# Minibinder mutations against epoxyqueuosine reductase QueH

The target is epoxyqueuosine reductase QueH from Actinomycetota.

Target sequence: MRRLLIDACCGPCALVAMDFFRSPEYGVHWFFYNPNIHPYREYRRRLESFEELMRQEGAEYTVLPYQPEEWIRGVAFREESRCEICYRLRLRRAADFALEEGMEALTTTLFASPYQDHELIELLGRSVSRSRGLEFLAWDGRGGYRQALELARERGMYTQPYCGCLLSERERYDRSARKRED

Starting binder sequence: MTLDMSDAADRAAYRRIVAEARRRSGDGKVTIRREIEPGSHYKRSRVSITYRAPDGSEQQVPLRLIKTQ

The predicted pose of the binder on its target:
Amino acid sequence: MRRLLIDACCGPCALVAMDFFRSPEYGVHWFFYNPNIHPYREYRRRLESFEELMRQEGAEYTVLPYQPEEWIRGVAFREESRCEICYRLRLRRAADFALEEGMEALTTTLFASPYQDHELIELLGRSVSRSRGLEFLAWDGRGGYRQALELARERGMYTQPYCGCLLSERERYDRSARKRED
Amino acid sequence: MTLDMSDAADRAAYRRIVAEARRRSGDGKVTIRREIEPGSHYKRSRVSITYRAPDGSEQQVPLRLIKTQ
Repeated sequence: MRRLLIDACCGPCALVAMDFFRSPEYGVHWFFYNPNIHPYREYRRRLESFEELMRQEGAEYTVLPYQPEEWIRGVAFREESRCEICYRLRLRRAADFALEEGMEALTTTLFASPYQDHELIELLGRSVSRSRGLEFLAWDGRGGYRQALELARERGMYTQPYCGCLLSERERYDRSARKRED
Repeated sequence: MTLDMSDAADRAAYRRIVAEARRRSGDGKVTIRREIEPGSHYKRSRVSITYRAPDGSEQQVPLRLIKTQ
């Protein structure tokens, strides 16, 4: 049995990953580190939803402290590149934890989402994993994403309306910030 | 409870608690939550180990069993 760390962004994406990695081959440990989720009340909602899923499934998981300043410091003056910085920040921290815990493999629930840059995530994930002797498991859960959202809603699980960061929240709700539309 | 996973005694206690929780679980499932303390370099964490008893109630292993190492 190989120990696999799964970086988790939210409950619905975790549902997709949980199904995809259901196998006696893996001893799964979930990892929740999301300094990119703002404001604190949104972070709490996503964390609580994720924890409820972990409780229902009988999972082993770790939560790091909420320290949004780690995201802020990385993104400052580089806001146009924020998503790459965010991916790197989260994946590096997950890889460090996996190494410290003697885990063999790493993946992320980000691969469940159609709104994420899968090629960039794979590139960065392989990079941080290789330097630490970890196998990075790329996968594609986008085909199951809509069903996971429907299931999450049926279970009363919070389904988030934006990626997580304050800039993505602005893009979601502020007309002047939206990409040019029809 | 607080554990330091770099400490062999704490790792052994962790394994014993998990094993006992699995024995008491009605469905064999155990939930293990580790909340990492700030500044501990991933070592020191507050750990919660819970299971669902056959009657459906959510429970934790009694601390006295942890200390019988």

All structures here are models, and every effect on binding is an estimate that no experiment has tested.

## 1. R33E, Y42V and E58T

Problem: How does the starting binder respond to R33E and E58T in its strands, together with Y42V in a loop?

Solution: Predicted affinity decreases, so the starting design remains the incumbent. Binder Arg33 forms a salt bridge with target Glu51, whereas glutamate puts two negative charges together, although it keeps the contacts with target Tyr61. Binder Tyr42 lies against target Leu64, Arg93, Asp96, Phe97 and Glu100, and the small valine holds none of them. Binder Thr58 gives up the salt bridge to target Arg55. Any of these losses could contribute.

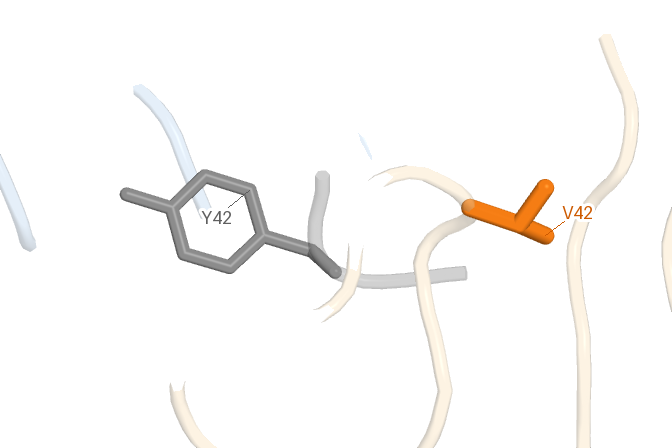
Y42V, with the old binder laid onto the new pose, the old side chain gray and the new one orange; target residues, blue in these close-ups, are too distant to appear. The close-ups each come from a single predicted structure, whose polar contacts are dashed; the discussion ignores those that don't recur across predictions.

## 2. R22Y

Problem: What follows from R22Y in the binder's first helix?

Solution: Predicted affinity increases, and this mutant becomes the incumbent. Neither arginine nor tyrosine makes steady contact with the target here, so the contacts do not explain the gain.

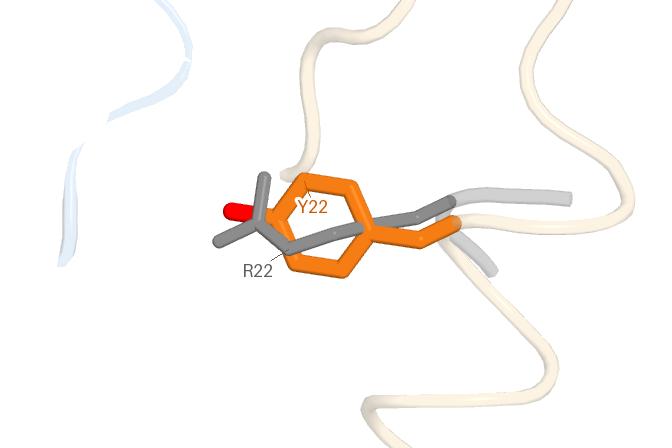
R22Y, with no target residue near enough to draw.

## 3. R34D

Problem: What does R34D do in the binder's second strand?

Solution: It brings a large decrease in predicted affinity and is discarded. Binder Arg34 makes backbone hydrogen bonds with target Tyr61 and Val63, rests against Thr62 and forms a salt bridge with Glu101. The mutant cannot be placed reliably on the target. Aspartate is short, negative and poorly suited to strands, so it plausibly weakens both the charge pairing and the strand pairing.

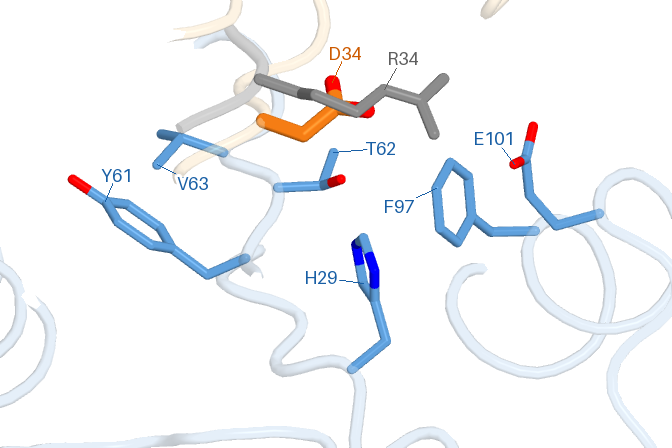
R34D laid onto the earlier pose, with target His29, Tyr61, Thr62, Val63, Phe97 and Glu101.

## 4. R34F

Problem: How does R34F fare at the same position?

Solution: Predicted affinity falls sharply, and the incumbent stays. Again no trustworthy pose emerges. Phenylalanine suits strands and carries no negative charge, so aspartate's drawbacks cannot be the whole explanation. What both replacements lack is arginine's long, positive reach toward target Glu101, which is probably important.

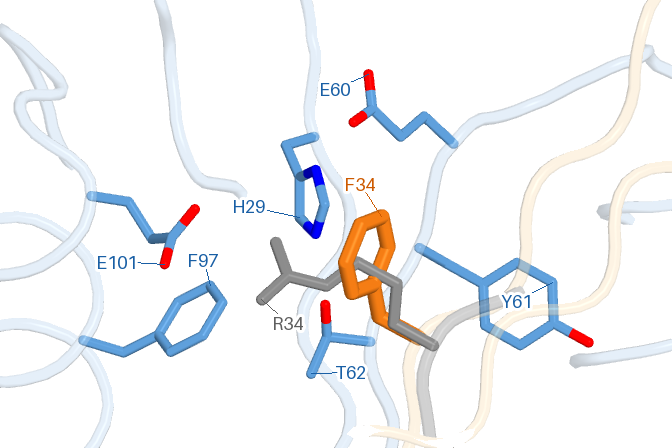
R34F laid onto the earlier pose, with target His29, Glu60, Tyr61, Thr62, Phe97 and Glu101.

## 5. H41N and Y42R

Problem: What happens when the neighboring loop mutations H41N and Y42R are combined?

Solution: The pair increases predicted affinity and is carried forward. Binder position 41 has no steady target contact before or after. Binder Arg42 trades tyrosine's broad contact for a salt bridge with target Glu100, despite approaching the positive target Arg93. Meanwhile, binder Lys29 gains a hydrogen bond to the backbone of target Gln56, binder Lys67 pairs with target Glu101, and binder Tyr14 loses its hydrogen bond to target Glu60. The new charge pairs may outweigh the losses, but neither mutation is tested alone.

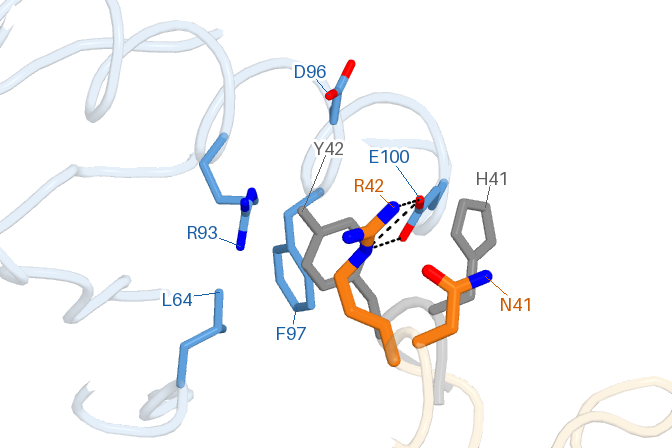
Y42R and H41N, with target Leu64, Arg93, Asp96, Phe97 and Glu100.

## 6. T31V and R46H

Problem: What is the effect of T31V in the binder's second strand with R46H in its third?

Solution: Predicted affinity decreases greatly, and neither mutation is kept. Binder Thr31 hydrogen-bonds to the backbone of target Arg55. Valine has a similar shape and still touches that residue, but lacks the hydroxyl for the bond. Binder position 46 makes no steady contact either way. Binder Lys67 also loses its salt bridge to target Glu101, while binder Tyr14 regains target Glu60. These modest changes do not clearly account for so large a drop.

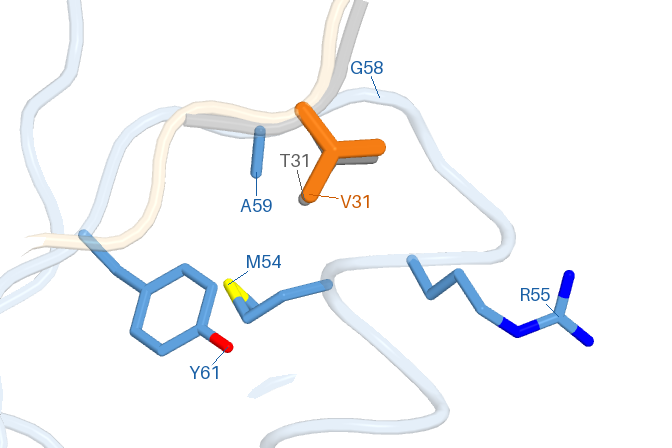
T31V, with target Met54, Arg55, Gly58, Ala59 and Tyr61.

## 7. M1Q and R46H

Problem: And if R46H is paired with M1Q, at the binder's amino terminus?

Solution: Predicted affinity is essentially unchanged, so the incumbent stands. Neither position engages the target steadily, before or after. Histidine is tolerated here, which suggests that R46H alone does not explain the previous result.

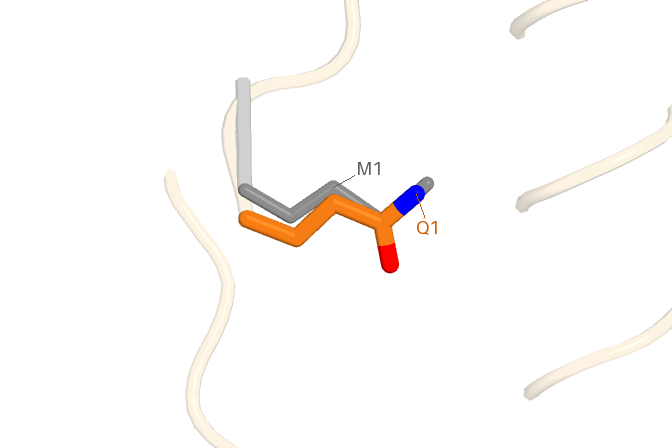
M1Q, with no target residue within drawing range.

## 8. E35W

Problem: What comes of E35W in the binder's second strand?

Solution: The mutant shows a large decrease in predicted affinity and is dropped. Both glutamate and tryptophan only graze target Val63, but neighboring binder Ile36 loses its backbone hydrogen bond to Val63 and its contact with target Thr62. The salt bridge from binder Lys67 to target Glu101 also disappears. New contacts, from binder Lys29 to target Glu57 and binder Glu58 to target Arg55, do not compensate. The bulky ring may disturb this end of the strand pairing.

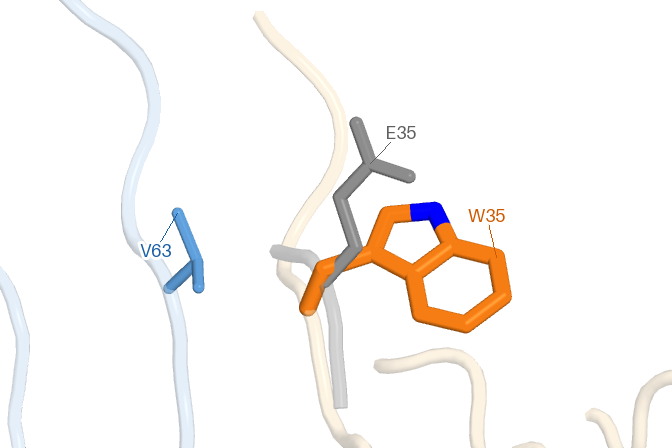
E35W, beside target Val63.

## 9. I36V

Problem: How does the binder take I36V, which removes one carbon farther along that strand?

Solution: Predicted affinity increases, making this mutant the incumbent. Binder Val36 keeps the backbone hydrogen bond with target Val63 and the contacts with Leu64 and Pro65, but gives up isoleucine's contact with Thr62. Binder Arg42 now reaches target Leu64. Both side chains are branched and suit a strand, and the smaller may let this particular loop settle closer.

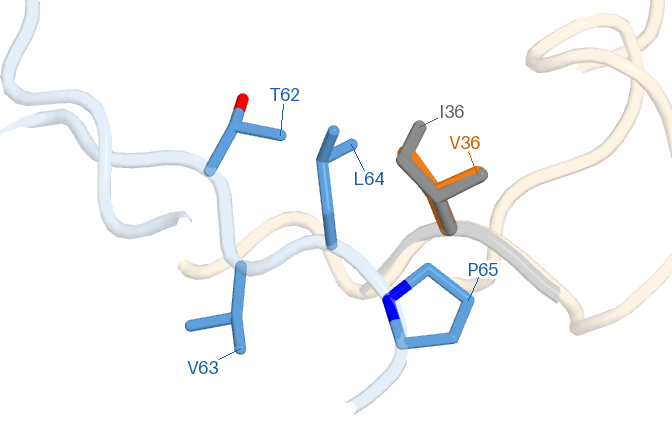
I36V, with target Thr62, Val63, Leu64 and Pro65.

## 10. V36I, R42F and P62L

Problem: What results from the reversal V36I, combined with R42F in the loop and P62L in the binder's fourth strand?

Solution: An increase in predicted affinity carries all three forward. Binder Phe42 spreads across target Leu64, Arg93, Asp96, Phe97 and Glu100. It gives up arginine's salt bridge but removes the like-charge encounter with Arg93, and binder Lys43 and Lys67 now pair with target Glu100. Binder Ile36 regains target Thr62 and loses Pro65, while binder position 62 makes no steady contact as proline or leucine.

A ring covering nonpolar surface, with lysines handling the charge, is a plausible explanation. The mutations are not separated, however, so this does not show that isoleucine beats valine.

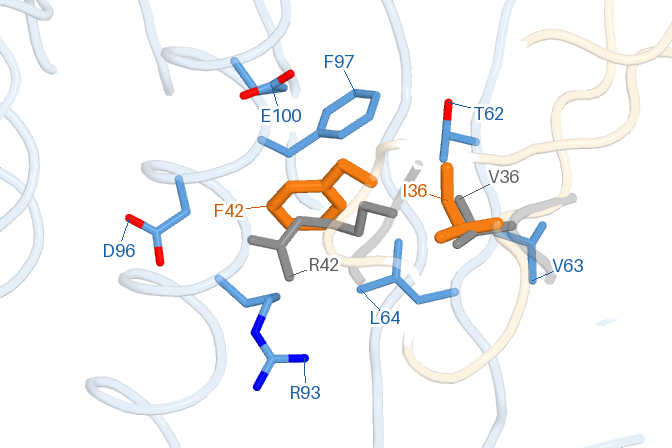
R42F and V36I, with target Thr62, Val63, Leu64, Arg93, Asp96, Phe97 and Glu100.

## 11. K43N

Problem: What does K43N do in the same binder loop?

Solution: Predicted affinity stays about level, and the incumbent keeps its lysine. The neutral asparagine loses the salt bridge and merely brushes target Glu100, while binder Ile36 picks up target Pro65. This bridge seems dispensable, perhaps because binder Lys67 also pairs with Glu100.

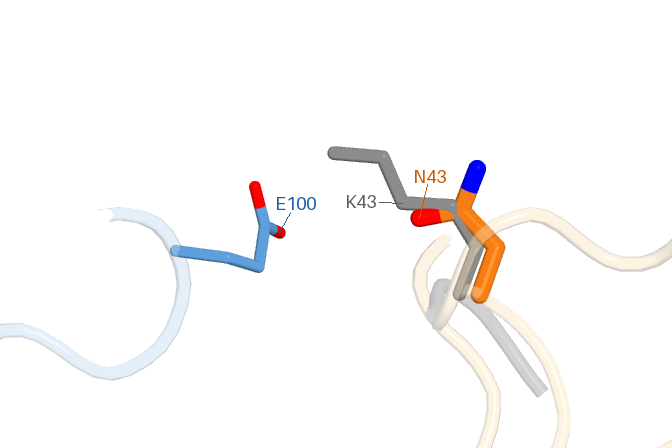
K43N, beside target Glu100.

## 12. V30G, I32L and P38I

Problem: What follows from I32L in the binder's second strand, with V30G and P38I in the flanking loops?

Solution: Predicted affinity decreases steeply, and the mutant is set aside. The pose shifts, and none of the three positions keeps a steady contact. In the incumbent, binder Val30 skims target Gly58 and Ala59, binder Ile32 makes backbone hydrogen bonds with target Ala59 and Tyr61, and binder Pro38 rests on target Pro65. Adding glycine and removing proline may loosen both ends of the strand, while leucine favors strands less than isoleucine does. Their separate effects are unknown.

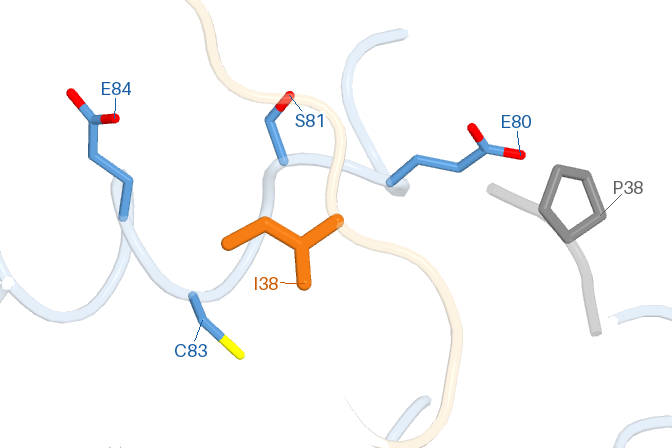
P38I, with the old binder laid onto the new pose, near target Glu80, Ser81, Cys83 and Glu84.

## 13. I32V

Problem: How does I32V fare by itself?

Solution: There is no appreciable change in predicted affinity, and the incumbent stays. Like isoleucine, binder Val32 hydrogen-bonds through its backbone to target Ala59 and Tyr61 and lies against Glu60. Either branched side chain appears to support the pairing.

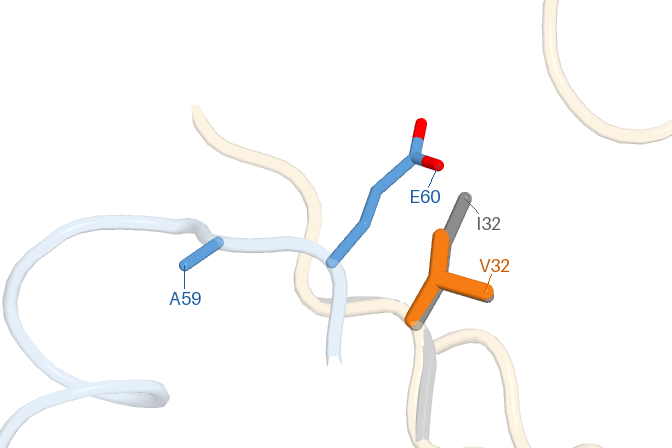
I32V, with target Ala59 and Glu60.

## 14. E20D, T31V and N41G

Problem: What happens when T31V comes with E20D in the binder's helix and N41G in its loop?

Solution: Predicted affinity holds roughly steady, and none is adopted. Binder positions 20 and 41 have no steady target contact in either form. Binder Val31 again touches target Arg55 without the hydrogen bond, and binder Lys29 gains contact with target Gly58. The hydroxyl is evidently dispensable in this setting, so the drop in trial 6 may depend on the surrounding sequence.

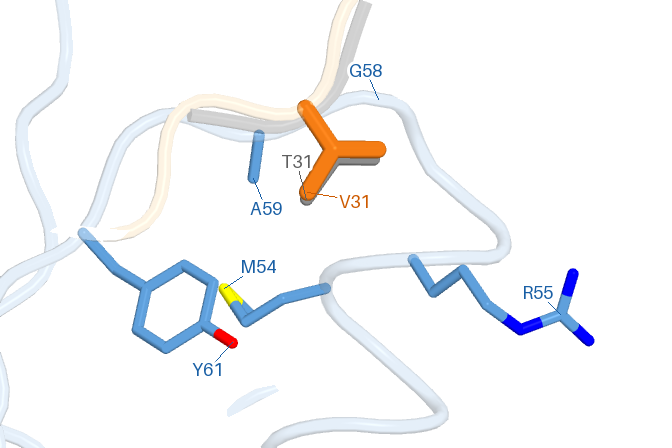
T31V, with target Met54, Arg55, Gly58, Ala59 and Tyr61.

## 15. R34Y and P38D

Problem: What is the effect of R34Y in the binder's second strand, with P38D in the following loop?

Solution: Predicted affinity decreases by a wide margin, leaving the incumbent in place. No reliable pose is found. Tyrosine cannot supply binder Arg34's salt bridge to target Glu101, and aspartate replaces the proline that meets target Pro65. The result agrees with the other Arg34 replacements, though P38D may contribute.

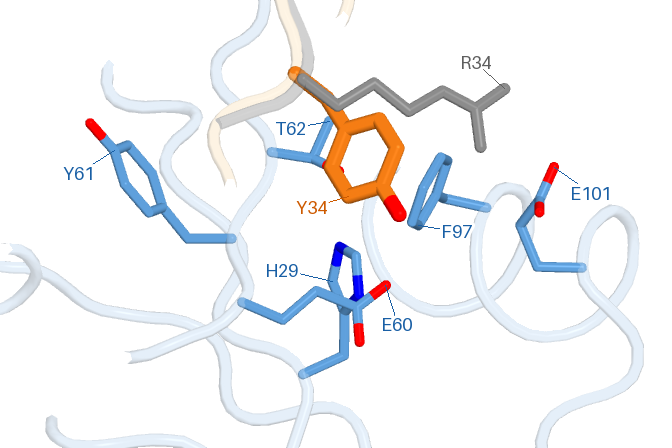
R34Y laid onto the earlier pose, with target His29, Glu60, Tyr61, Thr62, Phe97 and Glu101.

## What this target wants

The best design is the mutant from trial 10, which differs from the start by R22Y, H41N, Y42F and P62L. Its predicted affinity is far higher, and its interface is modeled with confidence.

Final binder sequence: MTLDMSDAADRAAYRRIVAEAYRRSGDGKVTIRREIEPGSNFKRSRVSITYRAPDGSEQQVLLRLIKTQ

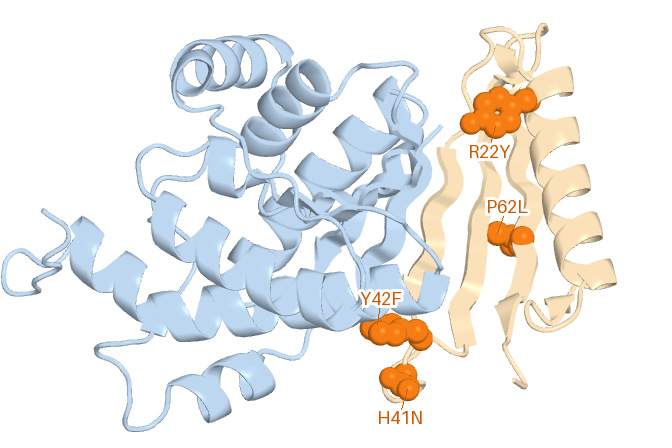
The final complex, with the target pale blue, the binder pale orange and side chains that differ from the start as orange spheres.

The predictions favor a binder strand that pairs with target Ala59, Tyr61 and Val63 through binder positions 32, 34 and 36. Isoleucine or valine serves at 32 and 36. Arg34, reaching target Glu101, is the clearest side-chain preference, since every mutant replacing it loses a reliable pose.

On weaker evidence, they favor a large side chain at binder position 42, with phenylalanine covering the patch around target Leu64 and Phe97 in the best design. Positive residues suit the acidic target sites, with binder Arg33 facing Glu51 and binder Lys67 facing Glu100 and Glu101. Binder Tyr22 also helps, for reasons the contacts do not reveal.

The predictions disfavor replacing binder Arg34 or putting tryptophan at 35. They also suggest caution with a negative charge at 33, a small residue at 42 and changes to Val30 or Pro38, although these are tested only in combinations.